Fitting a nanobody to the helical surface of a tetratricopeptide repeat protein

This site asks a binder to cover exposed leucine, valine and alanine side chains on helices that also carry glutamate, aspartate and arginine. Burying nonpolar surface generally helps binding, while burying a charge without a partner is costly. The target is a Streptomyces tetratricopeptide repeat protein, possibly a single domain of it, and the binder is a 116-residue nanobody.

Target sequence: MWAGRGEWLCAQEWARLLAGQGCEEQALEVLAPYVATGWWTAVRTTAELLESWGRADEAIVLSRSRLEAGHPLALEFHARLLARHGRDDEAFDLLRPHIQD

Starting nanobody: QVQLVESGGGLVQPGGRLRLSCAASGFSRSVLLKQWYRQSPGTERELVAAIFVLLGVTDYGDSVKGRFTISRDNAKTTVYLEMNSLKPEDTATYYCSANIGRENYWGRGTQVTVSS

Here is the predicted structure of the unmutated complex.
Amino acid sequence: MWAGRGEWLCAQEWARLLAGQGCEEQALEVLAPYVATGWWTAVRTTAELLESWGRADEAIVLSRSRLEAGHPLALEFHARLLARHGRDDEAFDLLRPHIQD
Amino acid sequence: QVQLVESGGGLVQPGGRLRLSCAASGFSRSVLLKQWYRQSPGTERELVAAIFVLLGVTDYGDSVKGRFTISRDNAKTTVYLEMNSLKPEDTATYYCSANIGRENYWGRGTQVTVSS
């Protein structure tokens, strides 16, 4: 199990402050230990930061790396991310096997 | 000048092993994502493996999972692809790619041929 709830919240806020100052690499370094565990919340947070910096390709690869880990929201997040960046056909192909009617 | 140079390709028998290297130069330490792609004549490029150097995250194409391993050196300037249990279907030109800043760079490729 990762660090406790409070420790993550501090790391997340610290990374957000660094991001606001344009310190992208430092923000990623703060989040890296949490992302390395595969924890969905950390992966999602990091992918969102990358996207906000215009680094969508990296966000997409990171998000895809955790689809098979099976987090309930990972599929929806990845599909939405693809669609926001002009990869609608890939998003449809991803979701098709999971859609009823 | 950013340069990506692949090496380690060659001819190997089915079931064999190879180790590819991708050396990067002329880049900042903000390189986050490095990838291996491959392409056979008449086909589109296919993702083989990806590594987030700073995040410690890896991912693989479905056809190579369990057989290939992507890794990096301690200086994080060279990325490797360990290829085991090679099959004729793995025959391709293998390309290294890196996202540096907001730009994507490609190497010239190294040939891997798996045949008797």
């Amino acid at each position: 199990m990762w660090a406790g709830r409070g420790e993550w919240l501090c790391a997340q806020e610290w990374a957000r402050l660094l991001a606001g100052q344009g310190c992208e690499e430092q923000a990623l370094e703060v989040l890296a230990p949490y992302v390395a565990t595969g924890w969905w919340t950390a992966v999602r947070t990091t992918a969102e930061l990358l996207e906000s910096w215009g680094r969508a390709d990296e966000a997409i690869v990171l998000s895809r790396s955790r689809l098979e880990a099976g987090h309930p929201l990972a599929l929806e997040f990845h599909a939405r991310l693809l669609a926001r960046h002009g990869r609608d056909d890939e998003a449809f192909d991803l979701l098709r096997p999971h859609i009823q009617d | 000048q950013v340069q990506l140079v692949e090496s380690g390709g060659g001819l190997v028998q089915p079931g064999g092993r190879l180790r590819l290297s991708c050396a990067a130069s002329g880049f900042s330490r903000s390189v986050l994502l490095k990838q291996w792609y491959r392409q056979s004549p008449g086909t589109e490029r296919e993702l083989v493996a990806a590594i987030f150097v700073l995040l410690g995250v890896t991912d693989y194409g479905d056809s190579v999972k369990g057989r290939f391993t992507i890794s990096r050196d301690n200086a994080k300037t060279t990325v490797y692809l360990e290829m085991n249990s090679l099959k004729p279907e793995d025959t391709a030109t293998y390309y290294c790619s890196a996202n540096i800043g907001r730009e994507n760079y490609w190497g010239r490729g190294t040939q891997v041929t798996v045949s008797s």

Every structure here is computed, and every binding outcome is judged from those models rather than measured. Positions are numbered sequentially along each chain, without an antibody scheme.

In the starting model, the binder's CDR2 residues F52, L55 and V57 gather around target L62, with F52 also reaching target E58 and V61. CDR1 adds L32 and L33, while R102 in CDR3 pairs with target E24 and rests against target W53. This design is the first running best.

1. Changing F to I at position 52 and N to T at position 99 is predicted to roughly preserve affinity compared with the running best. Binder I52 still touches target E58, V61 and L62, suggesting that the aromatic ring is dispensable. Binder residue 99 leaves target E58 and only grazes target D57. Neither mutation is carried forward from this round.

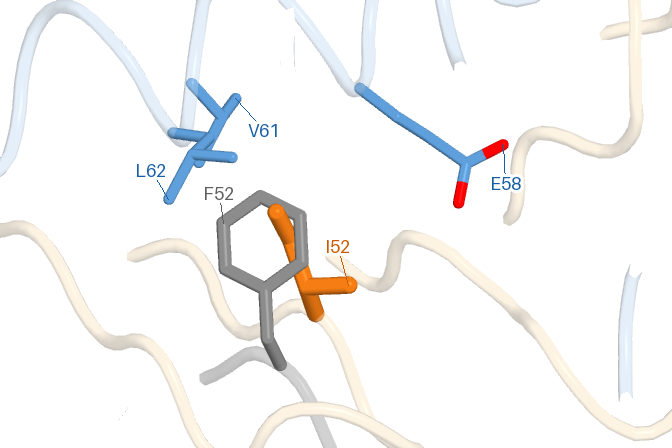
F to I at position 52, with the old side chain gray, the new one orange, and target E58, V61 and L62 blue. Each close-up shows one of several predicted models, with close polar atoms joined by dashes; the description keeps to bonds found in a majority of the models.

2. Owing to L to I at position 55 and V to N at position 57, the modelled complex weakens sharply. Binder L55 originally lies against target A32, V35 and L62, with binder V57 sharing the last of these, but the variant has no reliable pose. Either altered branching or added polarity could spoil this nonpolar fit.

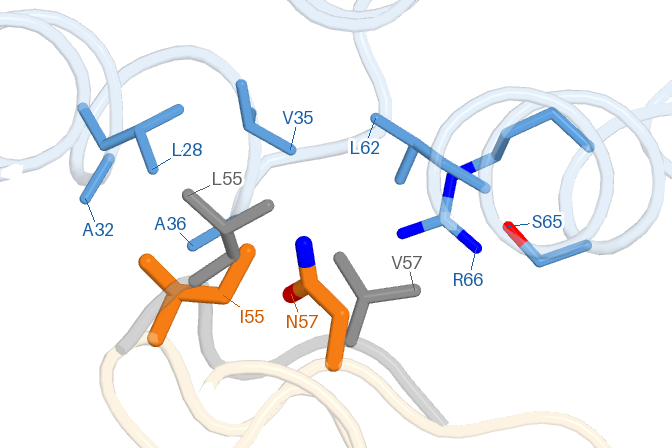
L to I at 55 and V to N at 57, overlaid on the earlier pose near target A32, V35 and L62.

3. With L to E at position 54 and R to L at position 102, binding is expected to fall far below the running best. No dependable pose emerges. The new glutamate may repel target E25, which binder L54 touches, and leucine at 102 cannot keep the salt bridge to target E24. Either could be responsible.

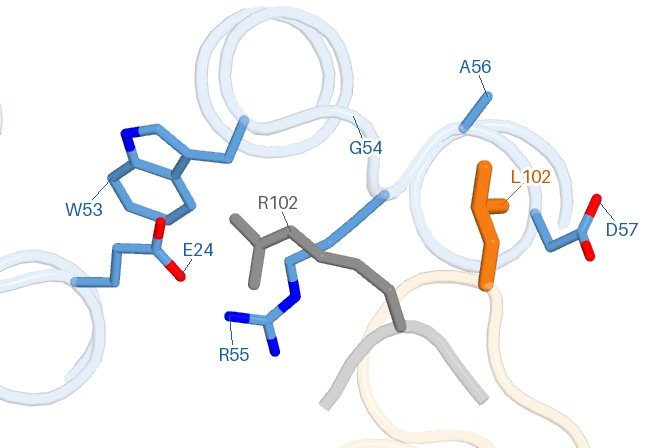
R to L at 102, overlaid on the earlier pose near target E24, W53 and R55.

4. Mutating L to H at position 54 and V to P at position 57 is predicted to reduce affinity greatly. The original side chains meet target E25 and L62, respectively, and the new ones cannot be placed with confidence. Histidine is more polar and proline restricts the backbone, so both might disturb CDR2.

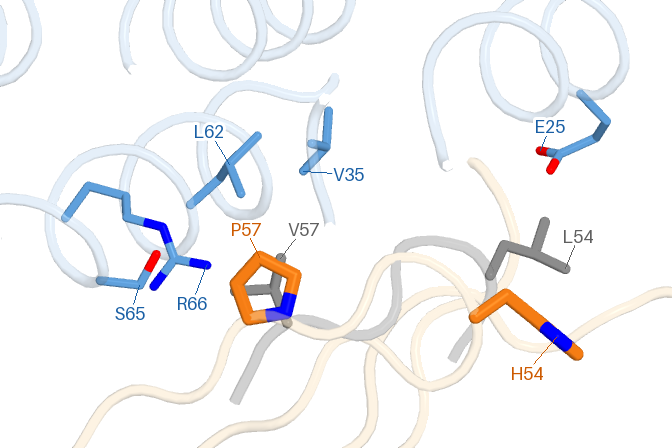
L to H at 54 and V to P at 57, with target E25, V35 and L62.

5. On changing N to D at position 99, the predicted complex becomes much weaker. Binder N99 sits against target E58, whereas the variant finds no convincing pose. Aspartate is almost the same size as asparagine, so the likely cause is its negative charge beside target D57 and E58.

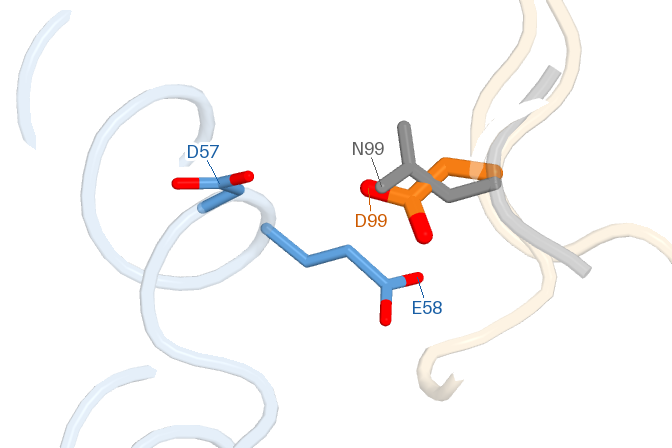
N to D at 99, overlaid on the earlier pose beside target D57 and E58.

6. Once F to I at position 52 is combined with L to A at position 54, binding is expected to increase. The pose shifts: binder I52 keeps target E58 and V61 but leaves L62, and binder residue 54 trades target E25 for L28, a more natural partner for a methyl group. Binder K34 gains a salt bridge to target D57, while binder L33 loses its packing. Round 1 hints that alanine matters more, but no variant isolates it. Both mutations enter the running best.

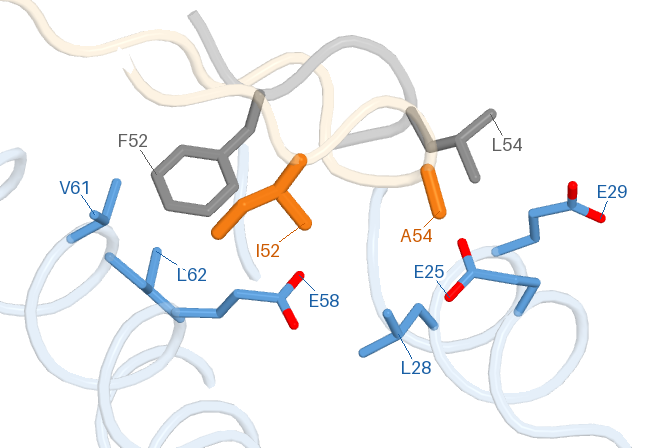
F to I at 52 and L to A at 54, with target E25, L28, E58 and V61.

7. Replacing N with D at position 104 is predicted to cut affinity steeply relative to the new running best. Binder N104 only brushes target D57, yet the variant has no trustworthy pose. Repulsion is again plausible, because charges interact without needing close packing.

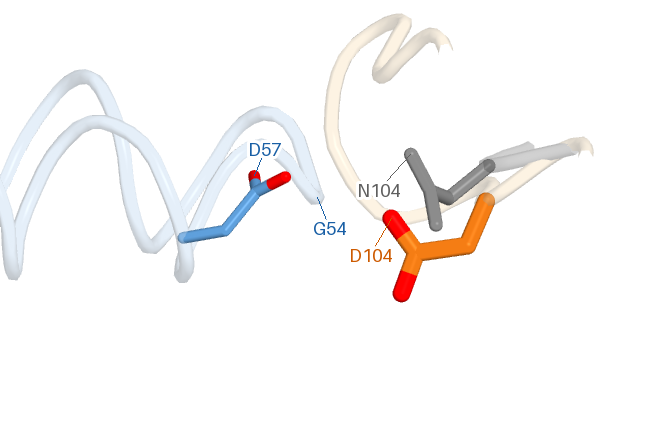
N to D at 104, overlaid on the earlier pose near target G54 and D57.

8. Owing to D to E at position 59, the computed complex weakens greatly. The longer side chain keeps the salt bridge to target R64 and adds packing there, but the pose moves. Binder K34 loses target D57 and E58, and binder L55 loses target L62, although binder L32 and L33 gain contacts. The extra methylene may displace the binder, but the contacts alone do not explain so large a drop.

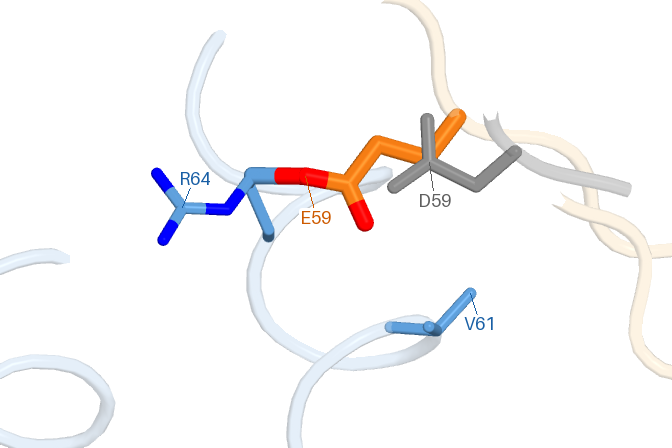
D to E at 59, with target V61 and R64.

9. With L to Q at position 32, Q to Y at 35, D to W at 59 and N to S at 99, binding is expected to decrease. Binder Y35 hydrogen bonds to the backbone of target D57, and binder W59 spreads over target R64, S65 and E68. However, the salt bridges from binder D59 and D62 to target R64 disappear, binder Q32 only skims the surface, and binder S99 has no steady partner. The lost charge pairs may outweigh the aromatic contacts, though the four effects cannot be separated.

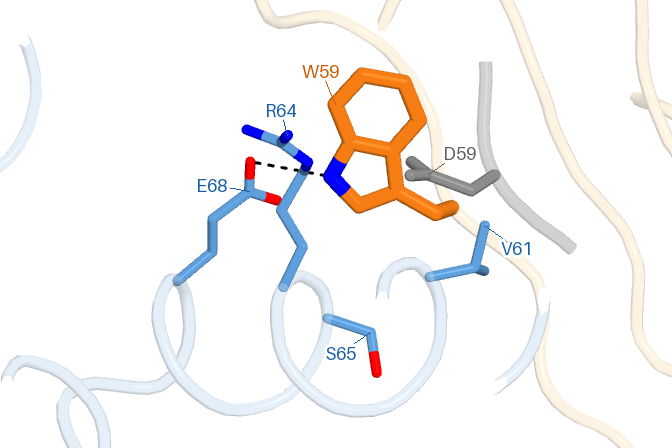
D to W at 59, with target R64, S65 and E68.

10. Changing L to D at position 55 is predicted to lower affinity drastically. In the running best, this leucine nestles among target L28, A32, T46 and L62, and the variant cannot be placed reliably. A carboxylate would probably have to shed water there with no positive charge to compensate.

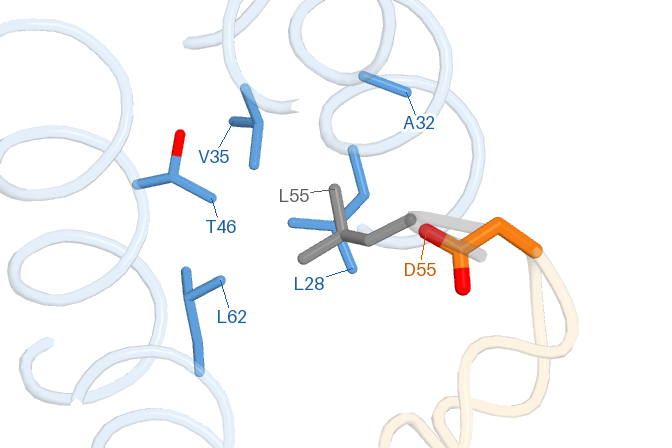
L to D at 55, overlaid on the earlier pose among target L28, A32, T46 and L62.

11. With V to P at position 57 on its own, the modelled complex becomes far weaker. Binder V57 makes only glancing contact with target V61, L62, S65 and R66, yet proline leaves the pose uncertain. That points to a backbone effect, since proline lacks an amide hydrogen and fits poorly in many strand positions.

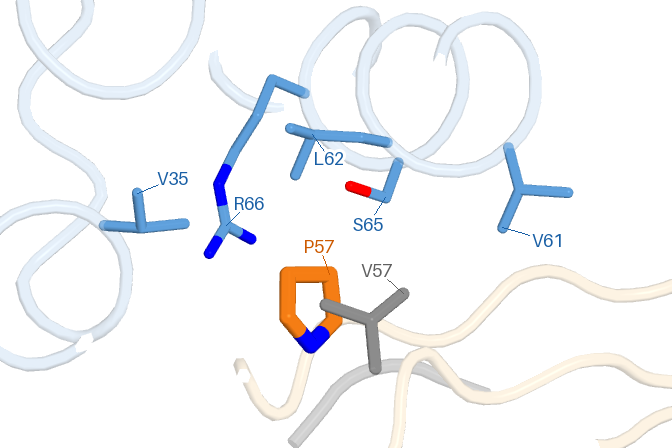
V to P at 57, with target V61, L62, S65 and R66.

12. Once L becomes W at position 55, binding is expected to drop far below the running best. No credible pose replaces leucine's fit against target L28, A32, T46 and L62. Tryptophan is hydrophobic but probably too bulky. Together with the aspartate and isoleucine variants, this suggests that the patch selects for shape as well as nonpolar character.

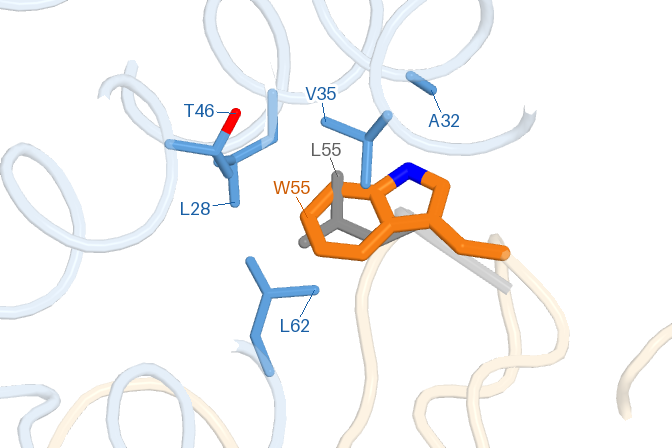
L to W at 55, with target L28, A32, T46 and L62.

13. Combining K to Y at position 34, Q to Y at 35, A to Y at 50 and R to I at 102 is predicted to reduce affinity severely. The variant has no well-defined pose. It removes the binder charges paired with target D57 and E24 and puts a large ring where binder A50 meets target V61. Lost attraction and crowding are both possible causes.

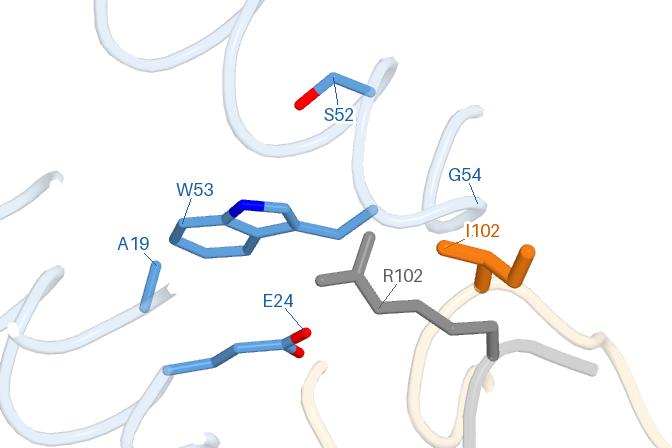
R to I at 102, overlaid on the earlier pose near target E24, S52 and W53.

14. Owing to V to I at position 53, the predicted complex strengthens greatly. Neither side chain makes lasting contact with the target. Elsewhere, binder L32 gains target R55 and binder L33 gains target D57 and E58, which binder K34 gives up. Similar changes accompany the loss in round 8, so they do not explain this gain. The added carbon may help organize CDR2 from within. I53 joins the running best.

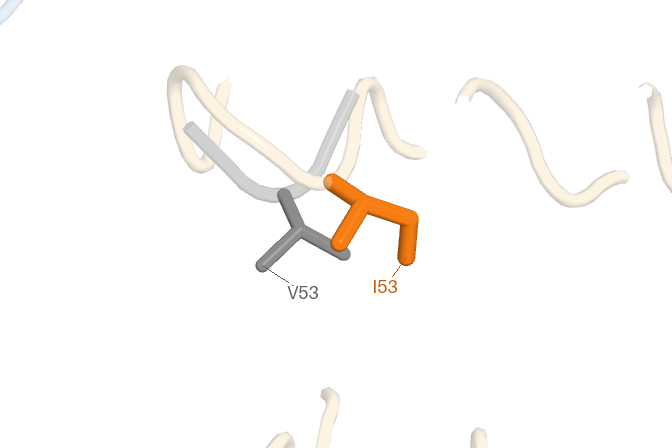
V to I at 53, with no target residue close enough to draw.

15. With G to N at position 101, binding is expected to decrease sharply. Neither residue holds a target contact, but neighboring binder R102 moves off target R55. Glycine may permit a CDR3 conformation that asparagine disfavors, though the contacts give no clear explanation.

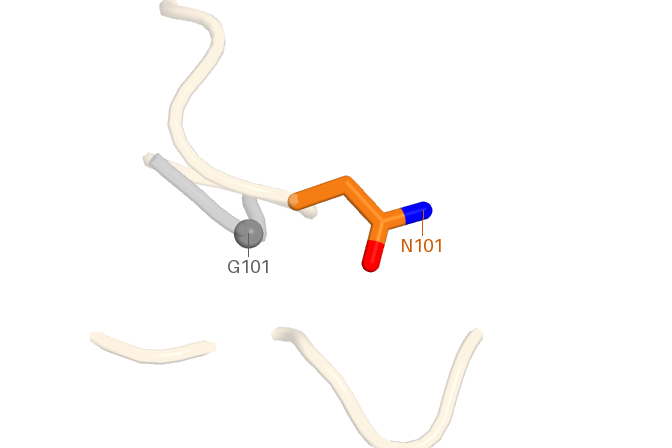
G to N at 101, with no target residue within drawing range.

16. Introducing V to P at position 31, L to S at 32, K to F at 34 and N to R at 99 is predicted to enhance affinity. Binder S32 replaces packing against target E25 and R55 with a hydrogen bond to target E58. Where binder N99 hydrogen bonds to target D57, R99 forms a salt bridge and also bonds to the backbone of target G54. Binder P31 and F34 have no steady target contact. Arginine plausibly suits this acidic patch, but the credit belongs to the set, and all four are kept.

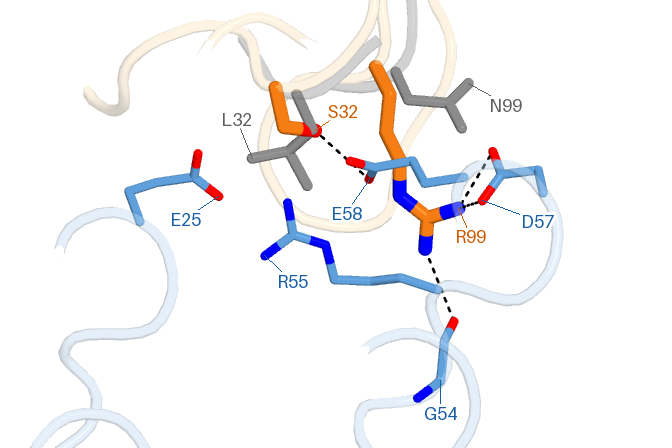
N to R at 99 and L to S at 32, with target G54, R55, D57 and E58.

The round 16 design is the best overall and is predicted to bind far better than the start. It carries P31, S32, F34, I52, I53, A54 and R99.

Final nanobody: QVQLVESGGGLVQPGGRLRLSCAASGFSRSPSLFQWYRQSPGTERELVAAIIIALGVTDYGDSVKGRFTISRDNAKTTVYLEMNSLKPEDTATYYCSARIGRENYWGRGTQVTVSS

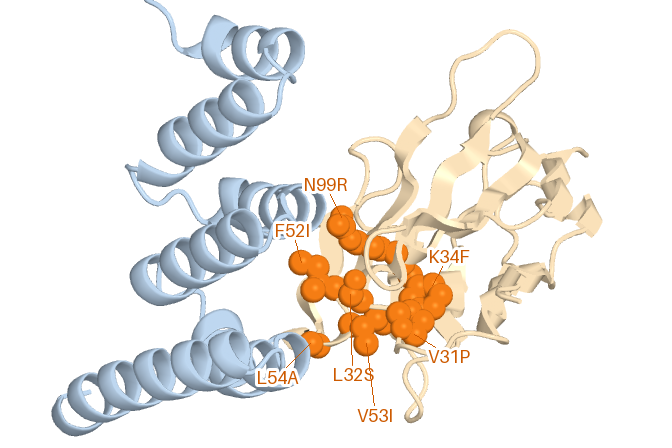
The whole final complex, with the target pale blue, the binder pale orange, and side chains that differ from the start as orange spheres.

The predictions favor small to medium aliphatic side chains in CDR2: binder A50, I52 and V57 over target V61 and L62, with binder A54 and L55 around target L28. Leucine is the preferred residue among those tried at 55, and isoleucine at 53 appears to help indirectly.

Around that core, the favored design complements the target's charges. Binder R99 and S32 offer a positive charge and a hydrogen bond donor to target D57 and E58, with binder L33 packed alongside. Binder D59 and D62 pair with target R64, and binder K65 with target E68.

On the binder, the predictions argue against aspartate at 99 or 104, aspartate or tryptophan at 55, proline at 57, a longer acid at 59, and asparagine in place of G101.